# Nanobody variants against a DUF433 domain-containing protein

The target is a DUF433 domain-containing protein from Cyanobacteriota.

Target sequence: MNSKLVESLTDAIIALPKDDYDLFQNTLVSKTIQKTPGVCGGYACIRDTRIPVWTIVSLIQQGANDQELLIDFEGLTGLDLLICRKYYQTHLEEIDTLILSHAQEKDWDV

Starting nanobody, numbered sequentially rather than by an antibody scheme: EVQLVESGGGLVQPGRSLTLSCAASGFDFETAALGWYRQAPGKQRELVAAILRTTTGYADSVKGRFTISRDNAKNSIYLQMNSLRPEDTALYYCARILLRMFGMEIVWGQGTQVTVSS

Structure prediction before any mutation:
């Protein structure tokens, strides 16, 4: 554990002006949520975990809390879950469409 | 306790319309994936229409004829069925669709019968 490094990074983030803090948050989302060919069917996934954002969002909507999700998905962090929520807020139609398409027993347009 | 109560079924002639209603309680209605399934005699239940927030989806056999909608104030979903055909005859179920990491669970209503015949 490197407490000196962690303290310095935390101080730097807290000191950011509002516009730079907003940029930091958006950059964090873009670095965390990946759309990679051949991974999760090319859909939005969390880092290199192969866990789709739509899966996490669906479970949250069904009442799963962060503690339950972190137990079920050992590779995830609390930050990952926060970023999934933030991604969903700006990509509602994308994620809702994926959720509904996976509810089908048969092929149909979503 | 989760409850889904369907109504609006009946006997209608081909080409006519019906509206099914489903009153929901016992869960967070506004974030739930909800839908209508139907089961014709001798067949398996099939998903007819689904809704999540404002996004909708339909089975090919009903696309263009059926419309799913929701009223958050009444905790209700509806299925508007136009241009009904004899093959639409089935027991129609309101359903809450629970997508899990390892599959899907469905909570069913009791069903409402729709019969389309001359």
């Amino acid at each position: 554990m490197n407490s000196k490094l962690v303290e310095s990074l935390t101080d730097a983030i807290i000191a950011l002006p509002k516009d730079d803090y907003d940029l930091f948050q958006n950059t964090l989302v873009s670095k965390t949520i990946q759309k990679t060919p051949g991974v999760c069917g090319g859909y939005a996934c969390i880092r290199d975990t192969r866990i789709p954002v739509w899966t996490i969002v669906s479970l949250i909507q069904q009442g799963a809390n962060d503690q339950e999700l972190l137990i079920d998905f050992e590779g995830l962090t609390g930050l990952d879950l926060l970023i999934c929520r933030k991604y969903y807020q700006t990509h509602l139609e994308e994620i809702d469409t994926l959720i509904l398409s996976h509810a089908q027993e048969k092929d149909w347009d979503v | 306790e989760v409850q889904l109560v369907e109504s609006g079924g009946g006997l209608v002639q081909p080409g006519r319309s019906l509206t099914l209603s489903c009153a929901a309680s016992g869960f967070d209605f506004e974030t739930a994936a909800l839908g209508w399934y139907r089961q014709a005699p001798g067949k398996q239940r099939e998903l007819v229409a689904a809704i999540l927030r404002t996004t909708t989806g339909y089975a090919d056999s009903v696309k263009g004829r059926f419309t799913i909608s929701r009223d958050n104030a009444k905790n209700s979903i509806y299925l508007q069925m136009n241009s009904l055909r004899p093959e639409d005859t089935a027991l129609y179920y309101c359903a809450r669709i629970l997508l899990r990491m390892f599959g899907m669970e469905i909570v069913w209503g009791q069903g409402t019968q729709v019969t389309v015949s001359s």

Nothing here has been measured: all structures and effects on binding are computed predictions.

## Trial 1: Positions 56 and 101

The binder's threonine 56 is changed to tryptophan and its methionine 101 to threonine. Thr56, in CDR2, grazes target Leu100, while Met101, in CDR3, rests against target Phe73. The pair is predicted to destabilize the complex, so the starting sequence remains the working design. The variant cannot be placed reliably, and either added bulk or a lost hydrophobic contact could be responsible.

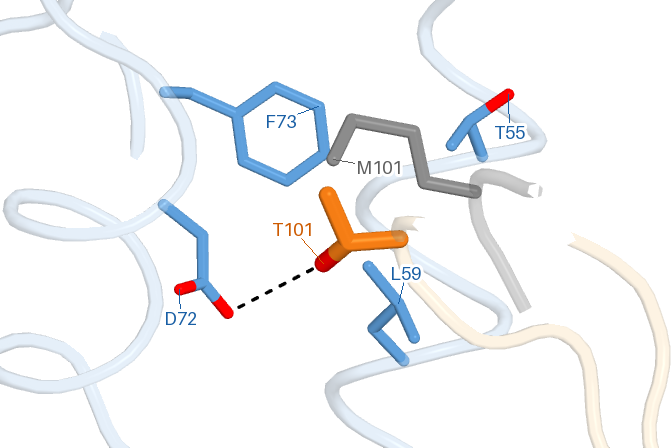
Methionine 101 to threonine, with the old side chain gray, the new one orange, and target residues including Leu59 and Phe73 blue. Only one of the repeated predictions is pictured each time, with dashes for its possible hydrogen bonds; only those that persist from model to model count as bonds in the text.

## Trial 2: Position 101

Methionine 101, the partner of target Phe73, is mutated to tryptophan alone. The result is a predicted loss, with no dependable binding geometry. A flexible chain may fit this nonpolar spot more easily than a large, rigid ring system.

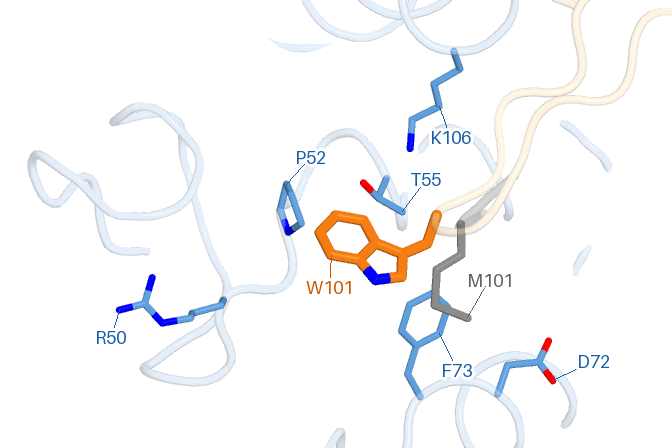
Methionine 101 to tryptophan, near target Pro52, Thr55 and Phe73.

## Trial 3: Position 53

Arginine 53 in CDR2 is changed to leucine. The arginine lies against target Leu92 and forms a salt bridge with target Asp96. This variant underperforms in silico. Its placement is uncertain, but leucine cannot pair with a carboxylate, so the missing charge is a likely cause.

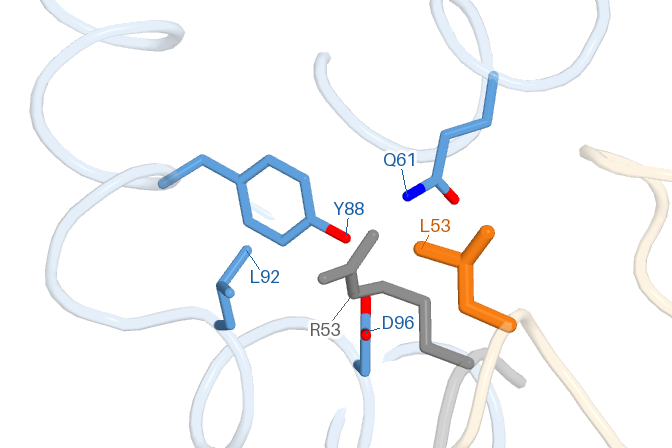
Arginine 53 to leucine, near target Tyr88, Leu92 and Asp96.

## Trial 4: Positions 53, 58 and 101

Arginine 53 to leucine and methionine 101 to tryptophan are combined with tyrosine 58 to arginine. Arg53 engages target Leu92 and Asp96, Met101 meets target Phe73, and Tyr58 brushes target Gln104. The combination is predicted to bind worse, and no clear pose emerges. Two of its mutations are unfavorable alone, leaving the effect of Arg58 unknown.

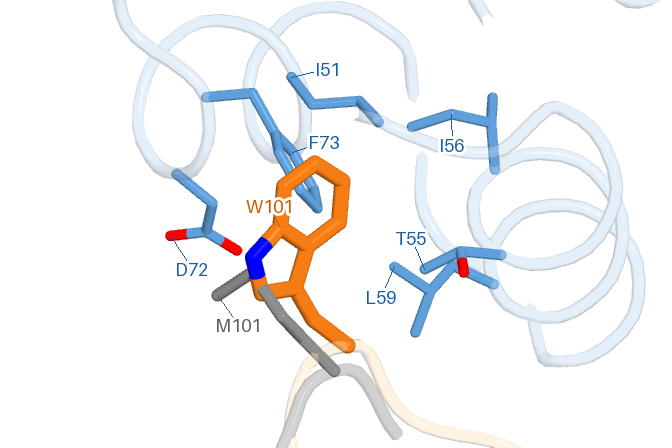
Methionine 101 to tryptophan, overlaid on the earlier design's pose, near target Thr55, Leu59 and Phe73.

## Trial 5: Position 104

Methionine 104, a CDR3 residue lying against target Ala103, is mutated to lysine. The change is predicted to stabilize the complex and enters the working design. Lys104 donates a hydrogen bond to that alanine's backbone. Carbonyls near the end of a helix often lack partners, which may explain why an ammonium group suits this site.

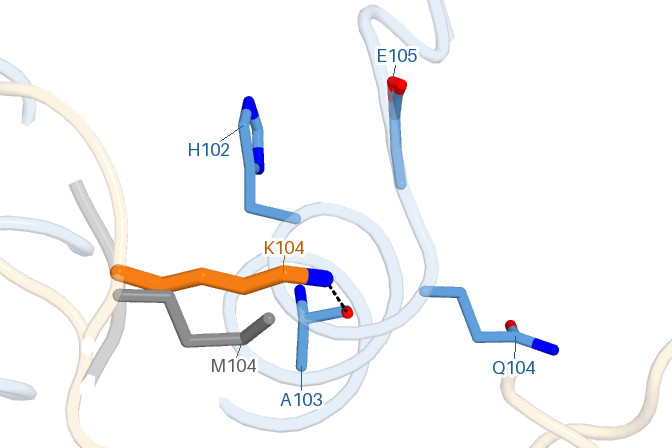
Methionine 104 to lysine, near target Ala103, Gln104 and Glu105.

## Trial 6: Positions 51, 57 and 59

In CDR2, isoleucine 51 is changed to threonine, glycine 57 to arginine and alanine 59 to threonine. The first two skim target Leu100, and the third has no lasting contact. A predicted loss follows, and the mutations are dropped. Without a trustworthy pose, the contacts offer no explanation.

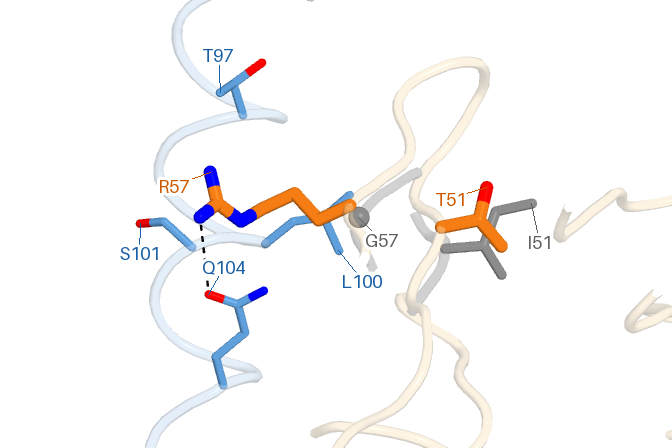
Glycine 57 to arginine and isoleucine 51 to threonine, near target Leu100 and Gln104.

## Trial 7: Positions 56 and 98

Threonine 56 to serine accompanies leucine 98 to isoleucine. Thr56 lightly touches target Leu100, and Leu98 in CDR3 leans on target Gln62. The variant underperforms the working design in silico. Both replacements keep the same partners, so any cause is subtler than a lost contact.

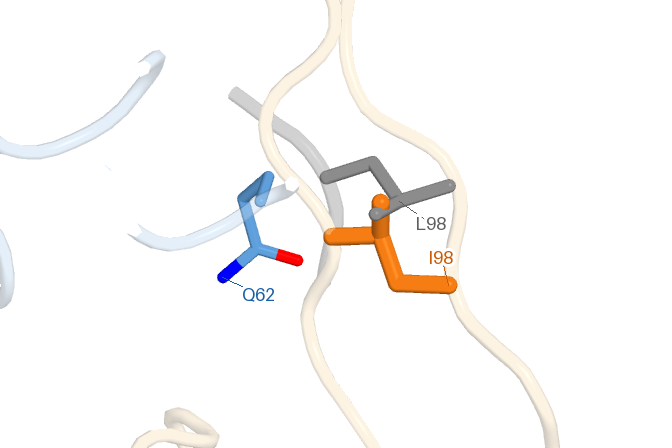
Leucine 98 to isoleucine, beside target Gln62.

## Trial 8: Position 31

Threonine 31 in CDR1, hydrogen-bonded to the backbone of target Gln61, is mutated to asparagine. Predicted binding is essentially unchanged, and threonine stays. Asn31 sits against the same glutamine without that bond, suggesting that the bond contributes little overall.

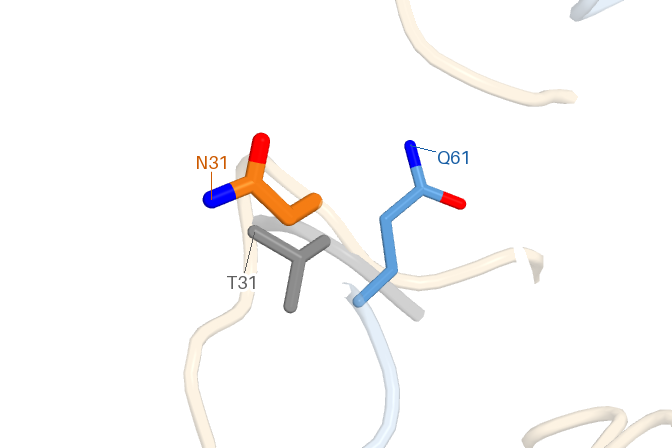
Threonine 31 to asparagine, beside target Gln61.

## Trial 9: Positions 52, 57 and 97

The mutations are leucine 52 to valine, glycine 57 to tyrosine and isoleucine 97 to threonine. Leu52 covers target Asp96, Ile99 and Leu100, Gly57 just reaches target Leu100, and Ile97 meets target Ala103. The variant performs about equally in silico and is not retained.

In a shifted pose, Tyr57 lies across target Leu100 and Gln104, hydrogen-bonding to the latter, and Thr97 keeps its partner. CDR3 gains contact with target Trp54, Thr55 and Leu59. However, binder Val52 and Leu99 lose target Ile99, Leu99 also leaves target Ala103, and binder Thr31 loses its hydrogen bond. These changes plausibly cancel.

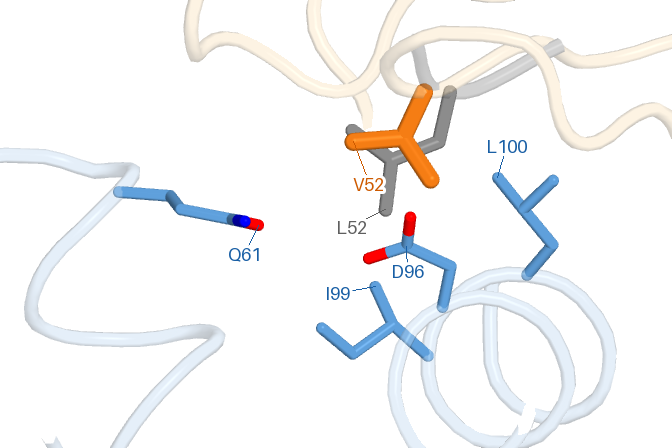
Leucine 52 to valine, near target Asp96, Ile99 and Leu100.

## Trial 10: Positions 31, 53 and 99

Threonine 31 is changed to histidine, arginine 53 to lysine and leucine 99 to isoleucine. Thr31 bonds to the backbone of target Gln61, and Arg53 to target Tyr88 and Asp96. Leu99 nestles against target Ile99, His102 and Ala103, its backbone hydrogen-bonded to target Gln62. The predicted loss is large, and the variant has no reliable pose. Lysine may fail to reproduce arginine's bonding geometry, but no single mutation can be blamed.

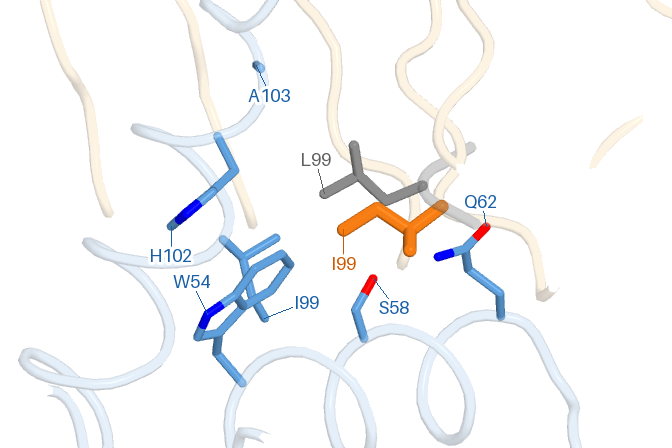
Leucine 99 to isoleucine, near target Gln62, Ile99, His102 and Ala103.

## Trial 11: Positions 31 and 33

Threonine 31 to valine is paired with alanine 33 to threonine. Thr31 bonds to the backbone of target Gln61, while Ala33 grazes target Leu100. This variant is predicted to bind far better and becomes the working design.

Val31 rests on target Gln61, Thr33 brushes target Ile99, Leu100 and Ala103, and binder Arg100 gains a hydrogen bond to target Gln62. Valine may be easier to bury than threonine, and Thr33 may fill space over a nonpolar patch, but their contributions cannot be separated.

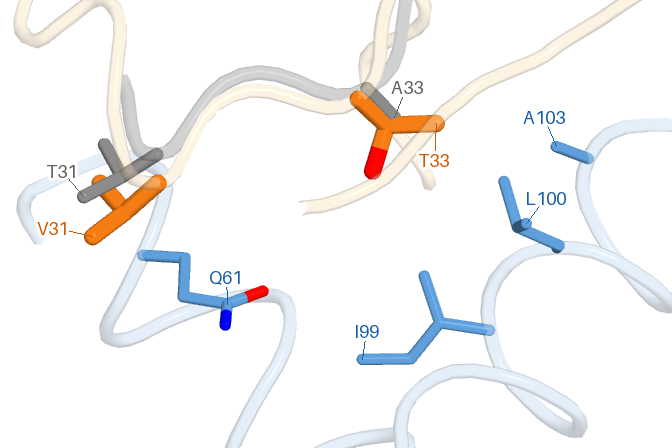
Threonine 31 to valine and alanine 33 to threonine, near target Gln61, Ile99, Leu100 and Ala103.

## Trial 12: Position 99

Leucine 99 is mutated to proline. The leucine now contacts target Trp54, Ile99, His102 and Ala103, with its backbone bonded to target Gln62. Proline is predicted to destabilize the complex. It only skims target Ser58 and Gln62, and the pose shifts, costing binder Arg100 and Lys104 their hydrogen bonds despite new contacts with target Trp108 and Leu59. Proline's constrained ring and missing amide hydrogen probably disrupt the loop's anchoring.

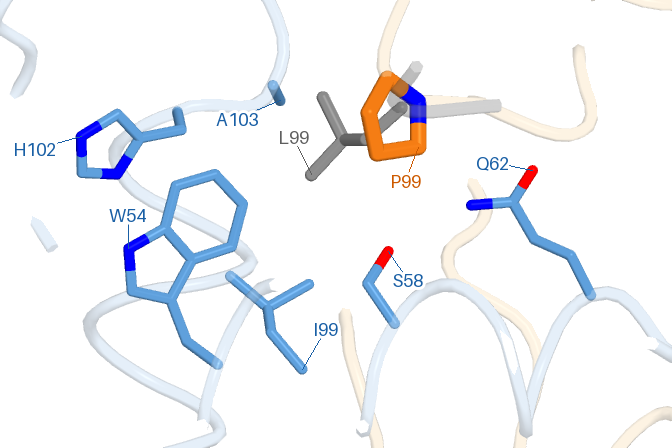
Leucine 99 to proline, near target Trp54, Ser58 and Gln62.

## Trial 13: Position 99

Leucine 99, with the same nonpolar contacts and backbone bond to target Gln62, is changed to valine. The outcome is a predicted gain, and valine is carried forward. Val99 keeps all the leucine's partners and adds a backbone hydrogen bond to target Ser58, while binder Lys104 settles against target Ala103. The shorter side chain may let the loop approach more closely.

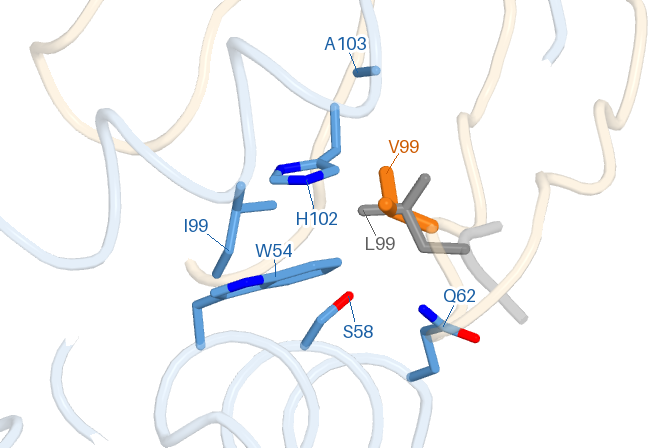
Leucine 99 to valine, near target Trp54, Ser58, Gln62 and His102.

## Trial 14: Position 51

Isoleucine 51, in marginal contact with target Leu100, is mutated to valine. The prediction hardly moves, and the working design stands. Valine makes the same glancing contact, so the deleted carbon seems unimportant to recognition.

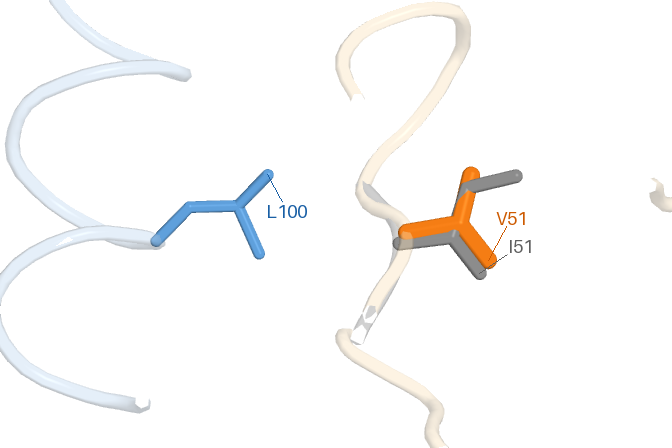
Isoleucine 51 to valine, beside target Leu100.

## Trial 15: Positions 57, 100 and 103

Glycine 57 is changed to valine, arginine 100 to serine and glycine 103 to serine. All make only light contact: Gly57 with target Leu100 and Gln104, Arg100 with target Trp54, Leu59 and Gln62, and Gly103 with target Trp108. The variant outperforms the working design in silico and replaces it.

Val57 presses against target Leu100 and Gln104, Ser100 meets target Leu59, and Ser103 remains peripheral. The backbone of binder Met101 bonds to target Thr55 and binder Phe102 reaches target Phe73, although Val99 releases target Ile99 and Ala103. Fuller CDR2 packing and a reseated CDR3 could both contribute.

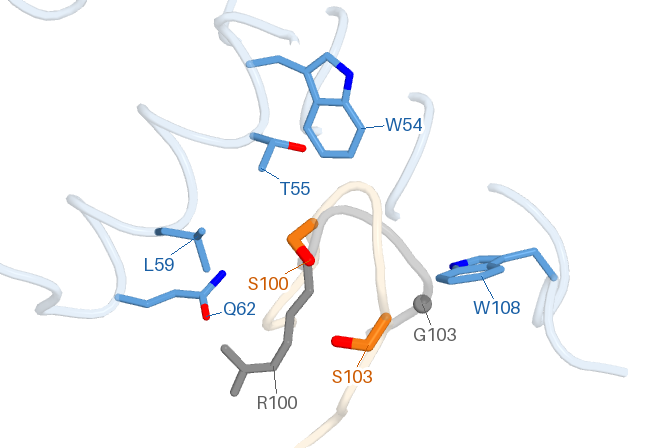
Arginine 100 to serine and glycine 103 to serine, near target Leu59, Gln62 and Trp108.

## Trial 16: Position 103

Serine 103, which grazes target Trp108, is mutated to threonine. The variant is predicted to bind about as well, and serine stays. Thr103 has no persistent partner, suggesting that this light contact is dispensable.

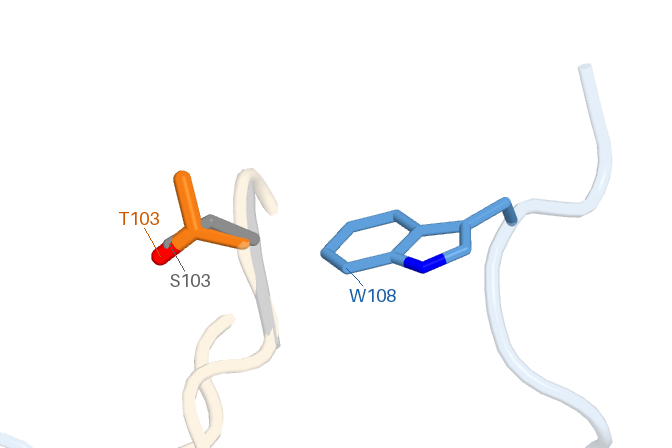
Serine 103 to threonine, shown with target Trp108.

## Trial 17: Positions 28, 32 and 103

Aspartate 28 to asparagine and alanine 32 to serine accompany serine 103 to glycine. Neither CDR1 residue steadily touches the target, and Ser103 brushes target Trp108. There is no clear predicted gain or loss, so the working design is kept. Ser32 just reaches target Gln61 and Gly103 still skims the tryptophan, consistent with minor roles at the rim.

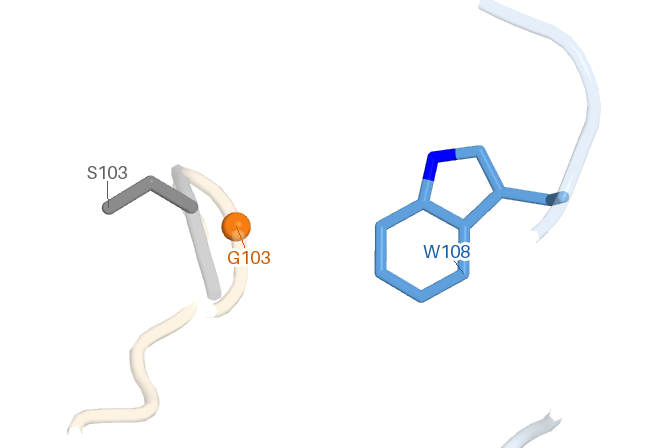
Serine 103 to glycine, shown with target Trp108.

## What the predictions favor

The best design comes from trial 15. It has a confidently modelled interface and is predicted to bind far better than the start, from which it differs by Val31, Thr33, Val57, Val99, Ser100, Ser103 and Lys104.

Final sequence: EVQLVESGGGLVQPGRSLTLSCAASGFDFEVATLGWYRQAPGKQRELVAAILRTTTVYADSVKGRFTISRDNAKNSIYLQMNSLRPEDTALYYCARILVSMFSKEIVWGQGTQVTVSS

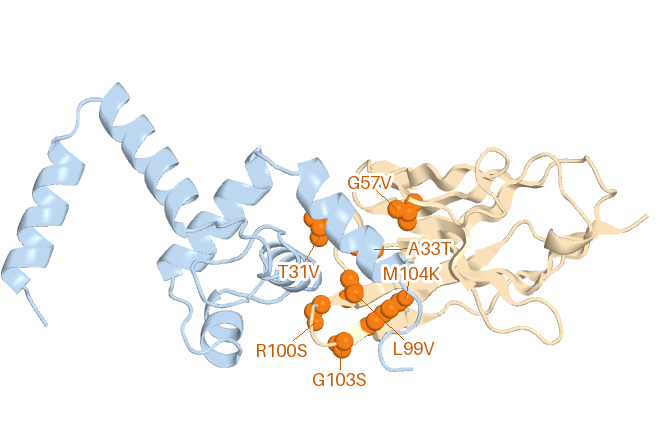
The final complex, with the target pale blue, the binder pale orange and side chains that differ from the start as orange spheres.

Along the target helix from Leu92 to Gln104, the predictions favor nonpolar packing flanked by positive charges. Binder Leu47, Leu52, Thr55, Val57 and Ile97 cover the helix, Arg53 pairs with target Asp96, and Lys104 bonds to the backbone of target Ala103 and Glu105.

Around target Trp54 to Gln62, they favor compact side chains and a CDR3 backbone free to form hydrogen bonds. Binder Val99 offers both, with Leu98 beside it and flexible Met101 and aromatic Phe102 reaching target Pro52 and Phe73, respectively. Binder Val31 with Thr33, and Val57 with Ser100 and Ser103, are supported only as groups, and position 103 appears to tolerate several small residues.

The predictions disfavor leucine in place of the charge at binder position 53, proline at 99 and tryptophan at 101. Combinations containing isoleucine at 98 or 99, or lysine at 53, also fare worse in silico, so even conservative exchanges there call for caution.